# An antibody Fv against an AlpA family phage regulatory protein

The target is an AlpA family phage regulatory protein from Pseudomonadota, with this sequence: MKPQDTPEALADLPPEYVLWSASTVGAVTGLGGRTAIYNAIKNDGLPKPLRIGGRKSMWRKSDVLAWIDSRQQCLSTSPHLMKGKQP

The starting antibody, numbered sequentially along each chain: VH: DVQLVESGGGLVQPGGSRKLSCAASGFTFSDYNMHWVRQAPEMGLEWVAYIFPNVDLQYYGDTVKGRFTISRDNPKNTLFLQMTSLRSEDTAMYYCARALGKDGSLFGAIAYWGQGTSVTVSS VL: NIMLTQSPSSLAVSAGERVTMSCKSTQSLYLSFLNRNLLAWYQQKPGQSPKLLIYWASTRASGVPDRFTGSGSGTDFTLTINSVQPEDLAVYYCHQHSVRSTFGGGTKLEIK

Structure prediction before any mutation:
Amino acid sequence: MKPQDTPEALADLPPEYVLWSASTVGAVTGLGGRTAIYNAIKNDGLPKPLRIGGRKSMWRKSDVLAWIDSRQQCLSTSPHLMKGKQP
Amino acid sequence: DVQLVESGGGLVQPGGSRKLSCAASGFTFSDYNMHWVRQAPEMGLEWVAYIFPNVDLQYYGDTVKGRFTISRDNPKNTLFLQMTSLRSEDTAMYYCARALGKDGSLFGAIAYWGQGTSVTVSS
Amino acid sequence: NIMLTQSPSSLAVSAGERVTMSCKSTQSLYLSFLNRNLLAWYQQKPGQSPKLLIYWASTRASGVPDRFTGSGSGTDFTLTINSVQPEDLAVYYCHQHSVRSTFGGGTKLEIK
């Protein structure tokens, strides 16, 4: 490993290697804070975080973006499209 | 007093390149998602691209993906659109626009618009 | 991409009349984890840049007169102007502001 490796070199990683903090996940998704993020894990299928250093919770950028994409598409031809088209 | 001032438009030949700039003032530029939206003459609005303030995340409309690059220089309060492989259908007024809220999500509305800079792609 | 269809394409009314215009989406714009419909409305007066009127389908932006009302959910959305004023002459666009956003084709409002 070169001693000159910097955070800028890591910014070019493929999305599956880029990790996002809870703060970043909250901003990108619009969920905001940790309570809403963990509620979305529980209730809306947001992927669980990875544990880094045994304590720090981080998410793969690619997993979060895939989750967002799945929330916007009618992937199952919408059986959850609210029966009776309830608004 | 949000102000967005676009520049860099003009006449360009097909296949050519052009870089648009947008100077922002009256708000903390580094807090907001920024957009480019275009409007061809006598036509409706078309979203072009959008960029996050503090995350390496950009999205492009299908008609420009691979040819246009959105970028920002937060210390200089400036948004850019690098356009390459220009086509006649890229002829439009290009608007710089700011998201409604700070640290906006992927899902924030566009709230403030500049006056636009005109790009004409013609032989 | 999510397609938005606006109707009518144009209309003309007298000042003081109530105007209703429609925006229909090919996919639901409801996002459950935010409990929001990602639909906005914009006004573009002749020679001007667009101006935000409504976001989240029904929330009026700051400074927008209360005669402008957004309603609807899912795939069907409506902008209503309860008592049209002469200065409301504009093209009105709906906009879905999800990840890959799109605009409708616009509804041109003229005042007789």

Structures and effects on binding are all computed from a model's assessment of the interface, and none is measured.

## The light chain loops

Q: Light Phe33, in CDR-L1, rests against target Thr29, Leu31, Asp44, Trp67 and Arg71. What happens on mutating light phenylalanine 33 to leucine?

A: The mutation is predicted to weaken binding greatly, and the antibody can no longer be placed with confidence. Leucine is also hydrophobic, but it probably cannot cover the surface that a flat ring spans.

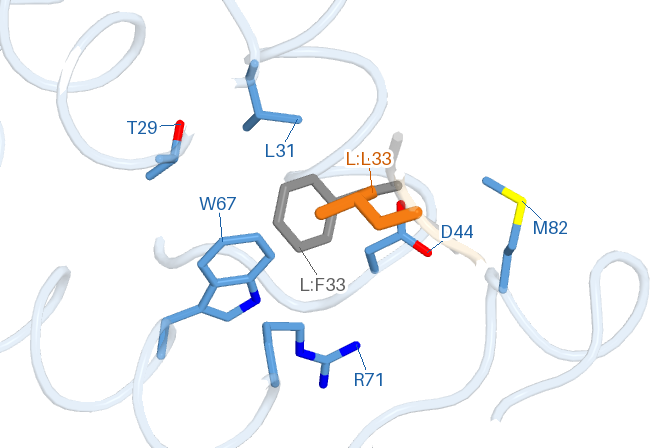
Light phenylalanine 33 to leucine near target Thr29, Leu31, Asp44, Trp67 and Arg71, with the old side chain gray, the new one orange and the target's residues blue. Here and below, any dashes link polar atoms that lie close in one sampled model; the text counts only contacts that most of the models share.

Q: Light Ser98, in CDR-L3, hydrogen bonds to target Gln72. How does a candidate fare with light serine 98 to tyrosine plus light phenylalanine 33 to isoleucine, which replaces the ring beside target Trp67 and Arg71?

A: The pair is predicted to be severely damaging, and no reliable pose emerges. Losing the ring is a plausible cause, though this candidate cannot separate the two mutations.

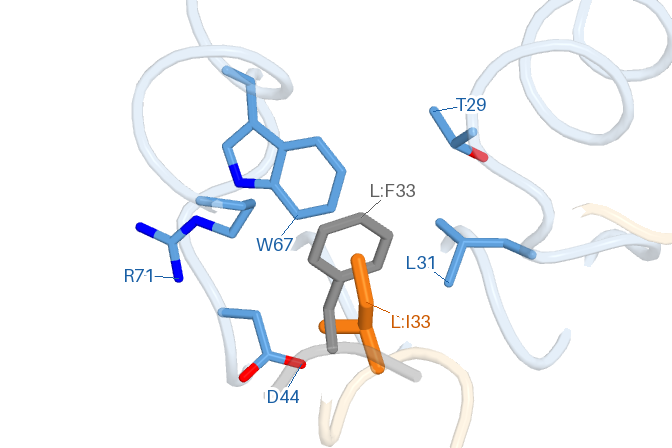
Light phenylalanine 33 to isoleucine, with target Thr29, Leu31, Asp44, Trp67 and Arg71.

## CDR-H3 and CDR-L1 at the target's helices

Q: Heavy Leu106, in CDR-H3, lies against target Val28 and Ile68 and shares a backbone hydrogen bond with Val28. What follows from heavy leucine 106 to asparagine?

A: This is predicted to weaken binding. The pose shifts and heavy Asn106 has no lasting contact, although light Ser32 gains a hydrogen bond to target Asp44. A polar amide is probably a poor partner for two aliphatic side chains.

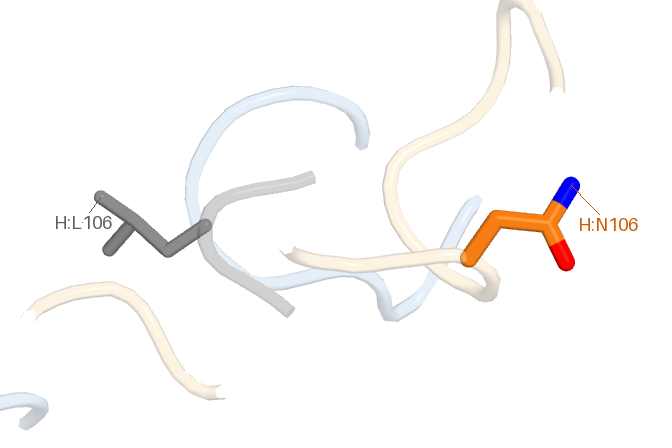
Heavy leucine 106 to asparagine, with the old binder laid onto the new pose and no target residue near enough to draw.

Q: Light Leu31, in CDR-L1, touches target Arg71. What about light leucine 31 to tyrosine?

A: Tyrosine is predicted to be damaging. It meets target Leu75 instead, and the antibody moves: light Phe33 leaves target Thr29 while light Ser32 bonds to target Asp44. The larger side chain may not fit where leucine sits.

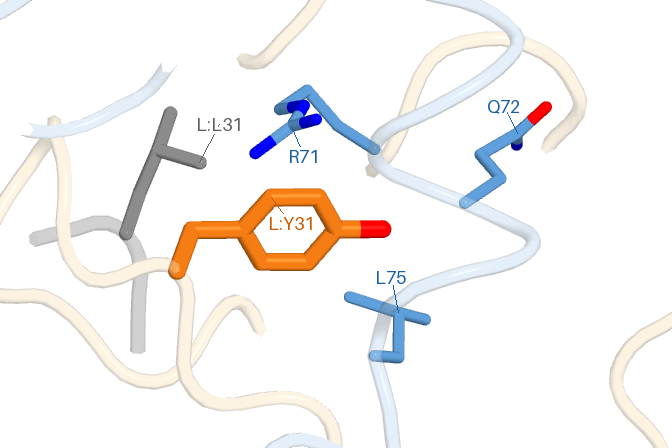
Light leucine 31 to tyrosine, with target Arg71, Gln72 and Leu75.

Q: Heavy Phe107, in CDR-H3, contacts target Thr29 and Ile68. What is the effect of heavy phenylalanine 107 to histidine?

A: The swap is predicted to weaken binding. Histidine only grazes target Ala27 and Val28, and in the shifted pose heavy Leu106 loses its backbone hydrogen bond and its packing. New contacts from heavy Val55, light Ser32 and light Val99 do not compensate. A smaller, more polar ring seems ill suited to this largely nonpolar patch.

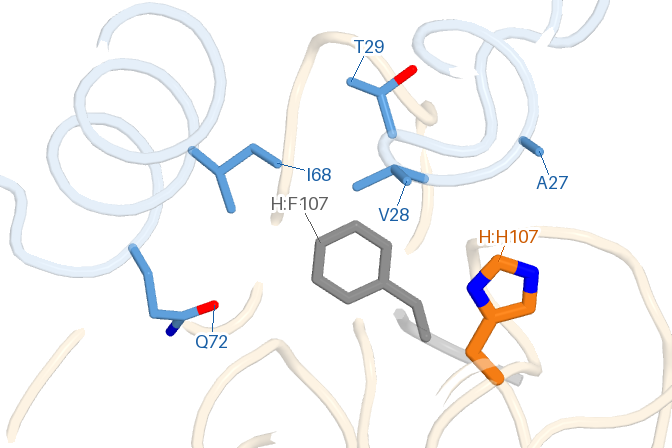
Heavy phenylalanine 107 to histidine, with target Ala27, Val28, Thr29, Ile68 and Gln72.

Q: At the same spot by target Thr29 and Ile68, what does heavy phenylalanine 107 to serine do?

A: Serine is predicted to be far more damaging, leaving the pose uncertain. Taken with histidine, this suggests that the position needs nonpolar bulk.

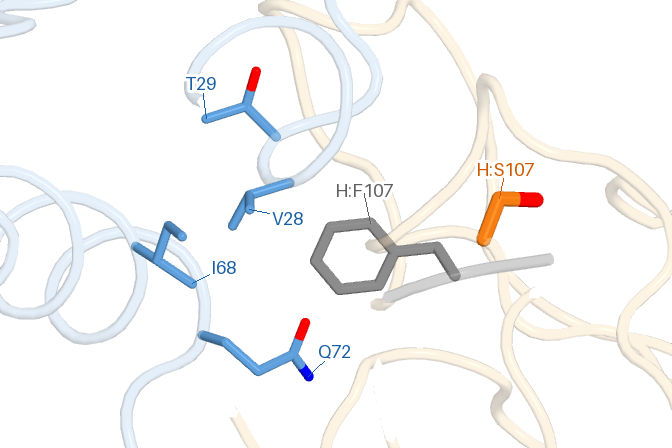
Heavy phenylalanine 107 to serine, with target Val28, Thr29, Ile68 and Gln72.

## CDR-H2 and the other loops

Q: In CDR-H2, heavy Phe52 touches target Val28, and heavy Leu57 touches target Trp20 and Leu65. What comes of combining heavy phenylalanine 52 to alanine with heavy leucine 57 to isoleucine?

A: Together they are predicted to weaken binding. Heavy Ala52 makes no steady contact, and heavy Ile57 keeps target Trp20 but trades Leu65 for Val28. The pose shifts, costing contacts at target Thr24 and Arg71 while adding polar ones at Asp44 and Asp69. Reduced hydrophobic packing may be responsible, but neither mutation is tested alone.

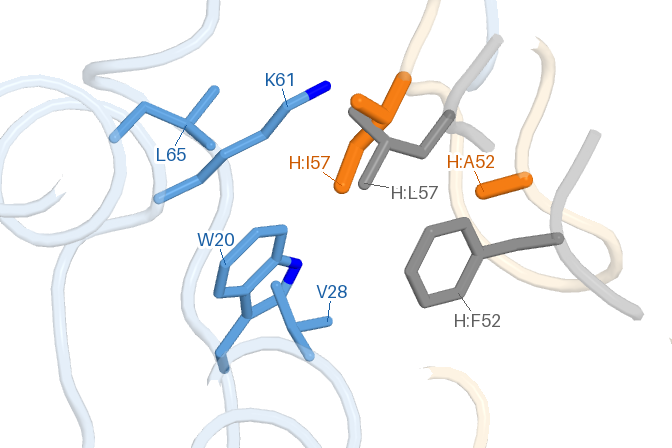
Heavy phenylalanine 52 to alanine and heavy leucine 57 to isoleucine, with target Trp20, Val28, Lys61 and Leu65.

Q: Heavy Tyr59, in CDR-H2, just brushes target Leu65, and heavy Ser105, in CDR-H3, skims target Ala27 through Gly30. What if a candidate takes heavy tyrosine 59 to leucine and heavy serine 105 to proline?

A: The combination is predicted to weaken binding sharply, with no dependable placement. Such light contacts hardly explain the loss. Proline might distort the backbone next to the hydrogen bond from heavy Leu106, but either mutation could be responsible.

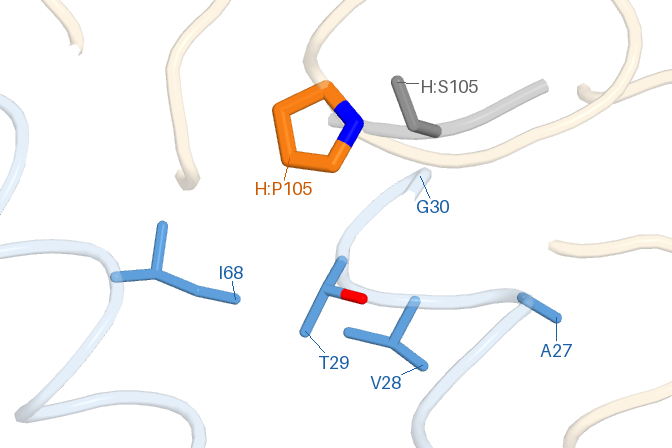
Heavy serine 105 to proline, with target Ala27, Val28, Thr29, Gly30 and Ile68.

Q: What results from heavy leucine 57 to phenylalanine, beside target Trp20 and Leu65, together with light phenylalanine 33 to valine, beside target Trp67 and Arg71?

A: This candidate is predicted to be very damaging, and its position on the target is unresolved. It fits the earlier losses of the light Phe33 ring, so it says little about heavy Phe57.

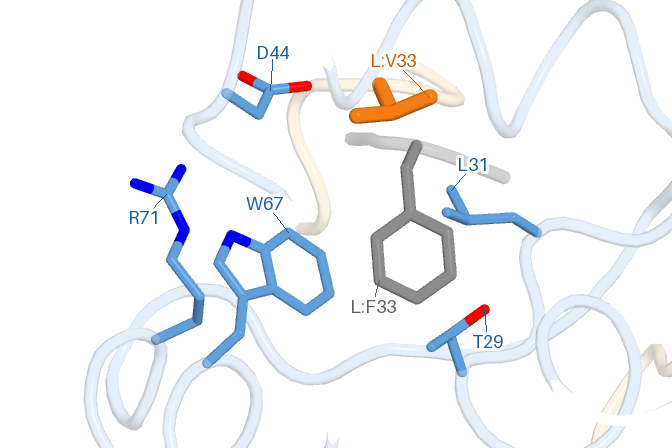
Light phenylalanine 33 to valine, with target Thr29, Leu31, Asp44, Trp67 and Arg71.

## Around target Thr29 and the Gln72 helix

Q: Heavy Ser105 skims target Ala27 through Gly30, and light Ser98 bonds to target Gln72. How do heavy serine 105 to histidine and light serine 98 to methionine fare together?

A: They are predicted to weaken binding greatly, and no trustworthy pose results. Crowding at the heavy site or a lost hydrogen bond at the light site could each contribute.

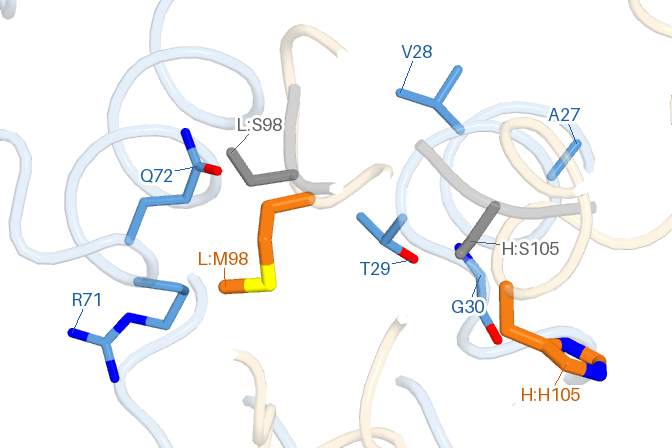
Heavy serine 105 to histidine and light serine 98 to methionine, with target Ala27 through Gly30, Arg71 and Gln72.

Q: And heavy serine 105 to phenylalanine on its own, over that same lightly touched stretch?

A: It is predicted to be damaging, even though the ring now lies against target Thr29 and Gly30. Added contact need not help: where this target helix runs into a loop, a small side chain may simply fit better.

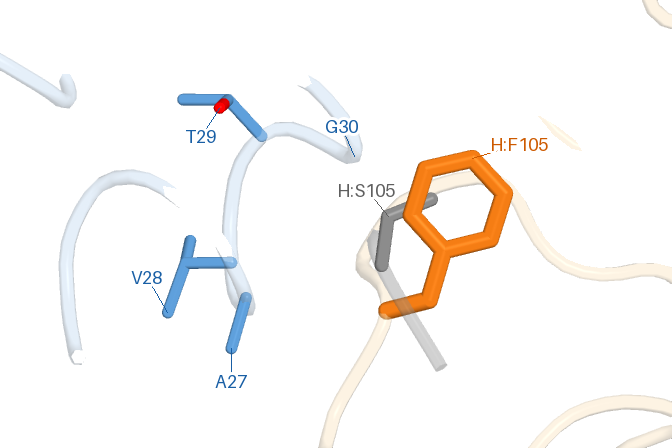
Heavy serine 105 to phenylalanine, with target Ala27, Val28, Thr29 and Gly30.

Q: What does light phenylalanine 33 to isoleucine do alone, amid target Thr29, Leu31, Asp44, Trp67 and Arg71?

A: It is predicted to weaken binding drastically, again without a credible pose. This mutation therefore suffices for a loss like the one seen when it accompanies light Tyr98. Leucine and isoleucine both fall short, which points to the ring's size and shape.

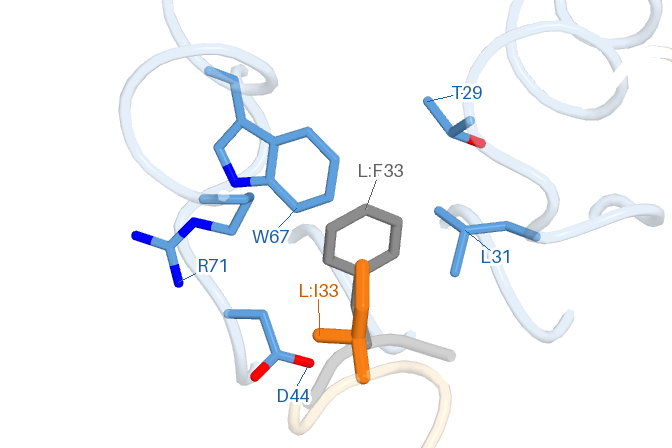
Light phenylalanine 33 to isoleucine alone, with target Thr29, Leu31, Asp44, Trp67 and Arg71.

Q: Heavy Gly108, in CDR-H3, has no lasting contact with the target. What about heavy glycine 108 to aspartate?

A: Aspartate is predicted to be advantageous, and this becomes the best design so far. It makes no steady contact either, while heavy Val55 leaves target Thr24 and heavy Phe107 leaves target Ile68. The contacts do not explain the gain; replacing a flexible glycine may steady the loop.

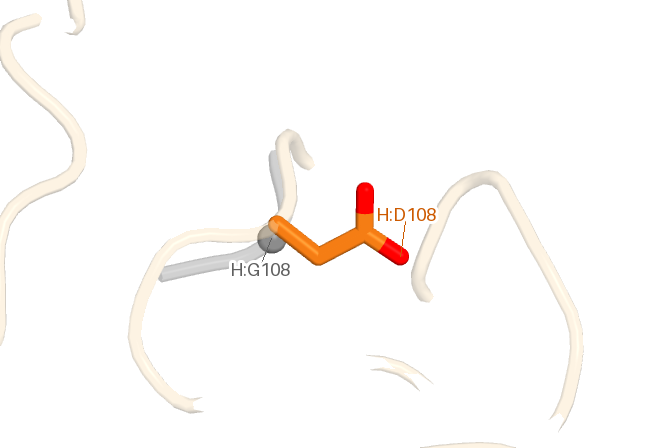
Heavy glycine 108 to aspartate, with no target residue close enough to draw.

Q: Heavy Leu106 holds target Val28 and Ile68, whereas heavy Ala109 has no steady partner. With heavy Asp108 in place, what follows from heavy leucine 106 to valine and heavy alanine 109 to proline?

A: The pair is predicted to strengthen binding, and both mutations carry forward. Heavy Val106 keeps the backbone hydrogen bond to target Val28 but packs only against Ile68, and heavy Pro109 stays off the target. Light Arg100 gains a salt bridge to target Asp69, heavy Ser105 settles on target Thr29, and heavy Val55 regains target Thr24. The light chain loses packing at target Thr29, Leu31 and Gln72. Valine preserves the hydrophobicity that asparagine lacks and proline may stiffen the loop, but neither can be credited separately.

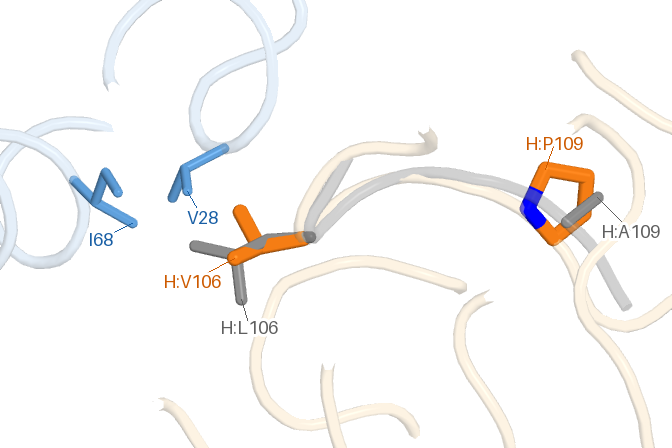
Heavy leucine 106 to valine and heavy alanine 109 to proline, with target Val28 and Ile68.

## Contacts at target Leu65, Gln72 and Thr29

Q: In the best design so far, heavy Leu57 sits against target Val28 and Leu65. What does heavy leucine 57 to glutamine do?

A: Glutamine is predicted to weaken binding markedly. It keeps target Leu65 and hydrogen bonds to Lys61, but it loses Val28, the pose shifts and heavy Val55 leaves target Thr24. An exposed hydrogen bond is probably poor payment for hydrophobic packing.

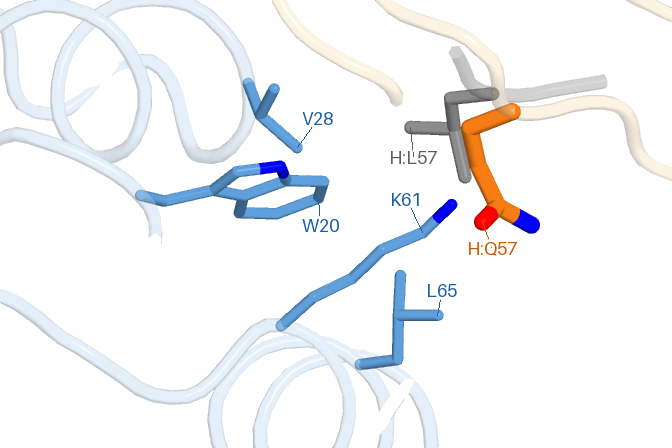
Heavy leucine 57 to glutamine, with target Trp20, Val28, Lys61 and Leu65.

Q: Light Ser98 now simply rests against target Gln72. What is the effect of light serine 98 to histidine?

A: Histidine is predicted to be tolerated, with about the same standing, and is not kept. It still touches target Gln72, while light Gln27 bonds to that residue's backbone and light Ser32 bonds to target Asp44. The site seems to have room for a larger polar group, though the extra bonds bring no clear gain.

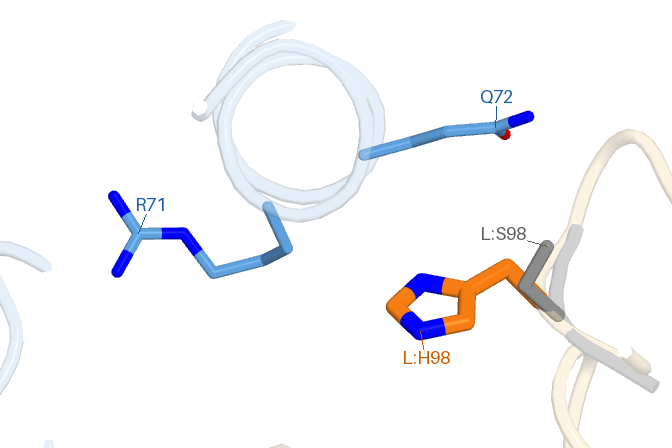
Light serine 98 to histidine, with target Arg71 and Gln72.

Q: At the same contact with target Gln72, what about light serine 98 to asparagine?

A: This mutation is predicted to strengthen binding and joins the best design so far. Asparagine lies against target Gln72, and light Gln27 again bonds to that backbone. Heavy Val55 also reaches target Val28, and heavy Phe107 reaches target Arg71. Since histidine gives the same light Gln27 bond, the benefit may come from a compact amide letting the heavy loops sit closer.

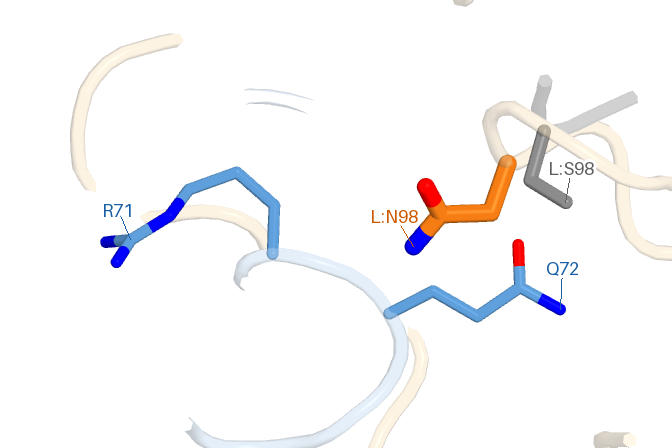
Light serine 98 to asparagine, with target Arg71 and Gln72.

Q: Heavy Ser105 now rests on target Thr29. What happens with heavy serine 105 to aspartate?

A: Aspartate is predicted to be highly damaging. It touches target Thr29 and Gly30, and heavy Val106 adds target Val28. However, heavy Phe107 loses target Arg71, and light Gln27 and Val99 lose contacts with target Gln72. Backbone carbonyls at the end of a helix may repel a negative charge, and phenylalanine's result suggests that extra size is unwelcome too.

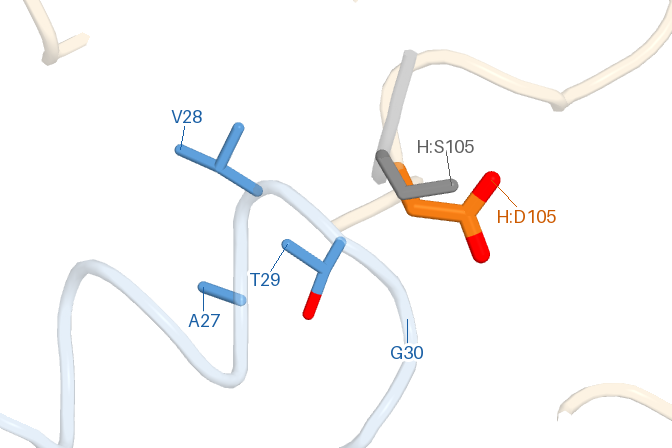
Heavy serine 105 to aspartate, with target Ala27, Val28, Thr29 and Gly30.

## The whole interface

The best design overall carries heavy Val106, Asp108 and Pro109 with light Asn98. It is predicted to bind far better than the start, with a confidently modelled interface.

Its sequence: VH: DVQLVESGGGLVQPGGSRKLSCAASGFTFSDYNMHWVRQAPEMGLEWVAYIFPNVDLQYYGDTVKGRFTISRDNPKNTLFLQMTSLRSEDTAMYYCARALGKDGSVFDPIAYWGQGTSVTVSS VL: NIMLTQSPSSLAVSAGERVTMSCKSTQSLYLSFLNRNLLAWYQQKPGQSPKLLIYWASTRASGVPDRFTGSGSGTDFTLTINSVQPEDLAVYYCHQHNVRSTFGGGTKLEIK

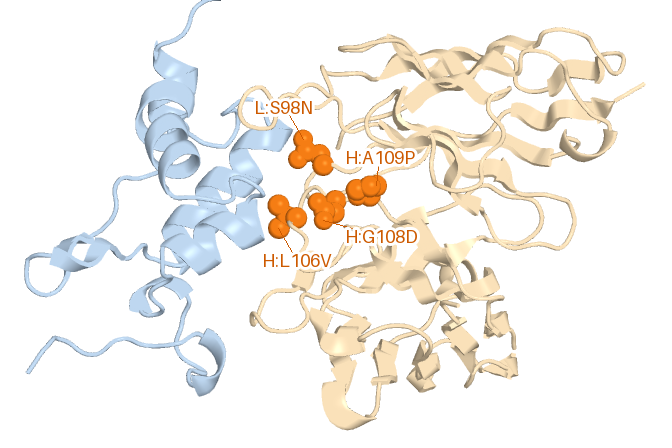
The final complex, with the target pale blue, the binder pale orange and the side chains that differ from the start as orange spheres.

The predictions favor two phenylalanine rings: light Phe33 against target Leu31, Trp67 and Arg71, and heavy Phe107 against target Thr29 and Arg71. Around target Val28, Leu65 and Ile68 they favor hydrophobic side chains, supplied by heavy Phe52, Val55, Leu57 and Val106, with the last also bonding to the target's backbone.

Polar groups suit the region around target Gln72, where light Asn98 is preferred, light Gln27, Val99 and Arg100 make hydrogen bonds, and light Arg100 pairs with target Asp69. Heavy position 105 does best as a small, neutral serine. Heavy Asp108 is favored without steady target contact, as is heavy Pro109 when paired with heavy Val106.

The predictions argue against aliphatic replacements for light Phe33, tyrosine at light position 31, polar residues at heavy positions 57, 106 and 107, and bulk or negative charge at heavy position 105.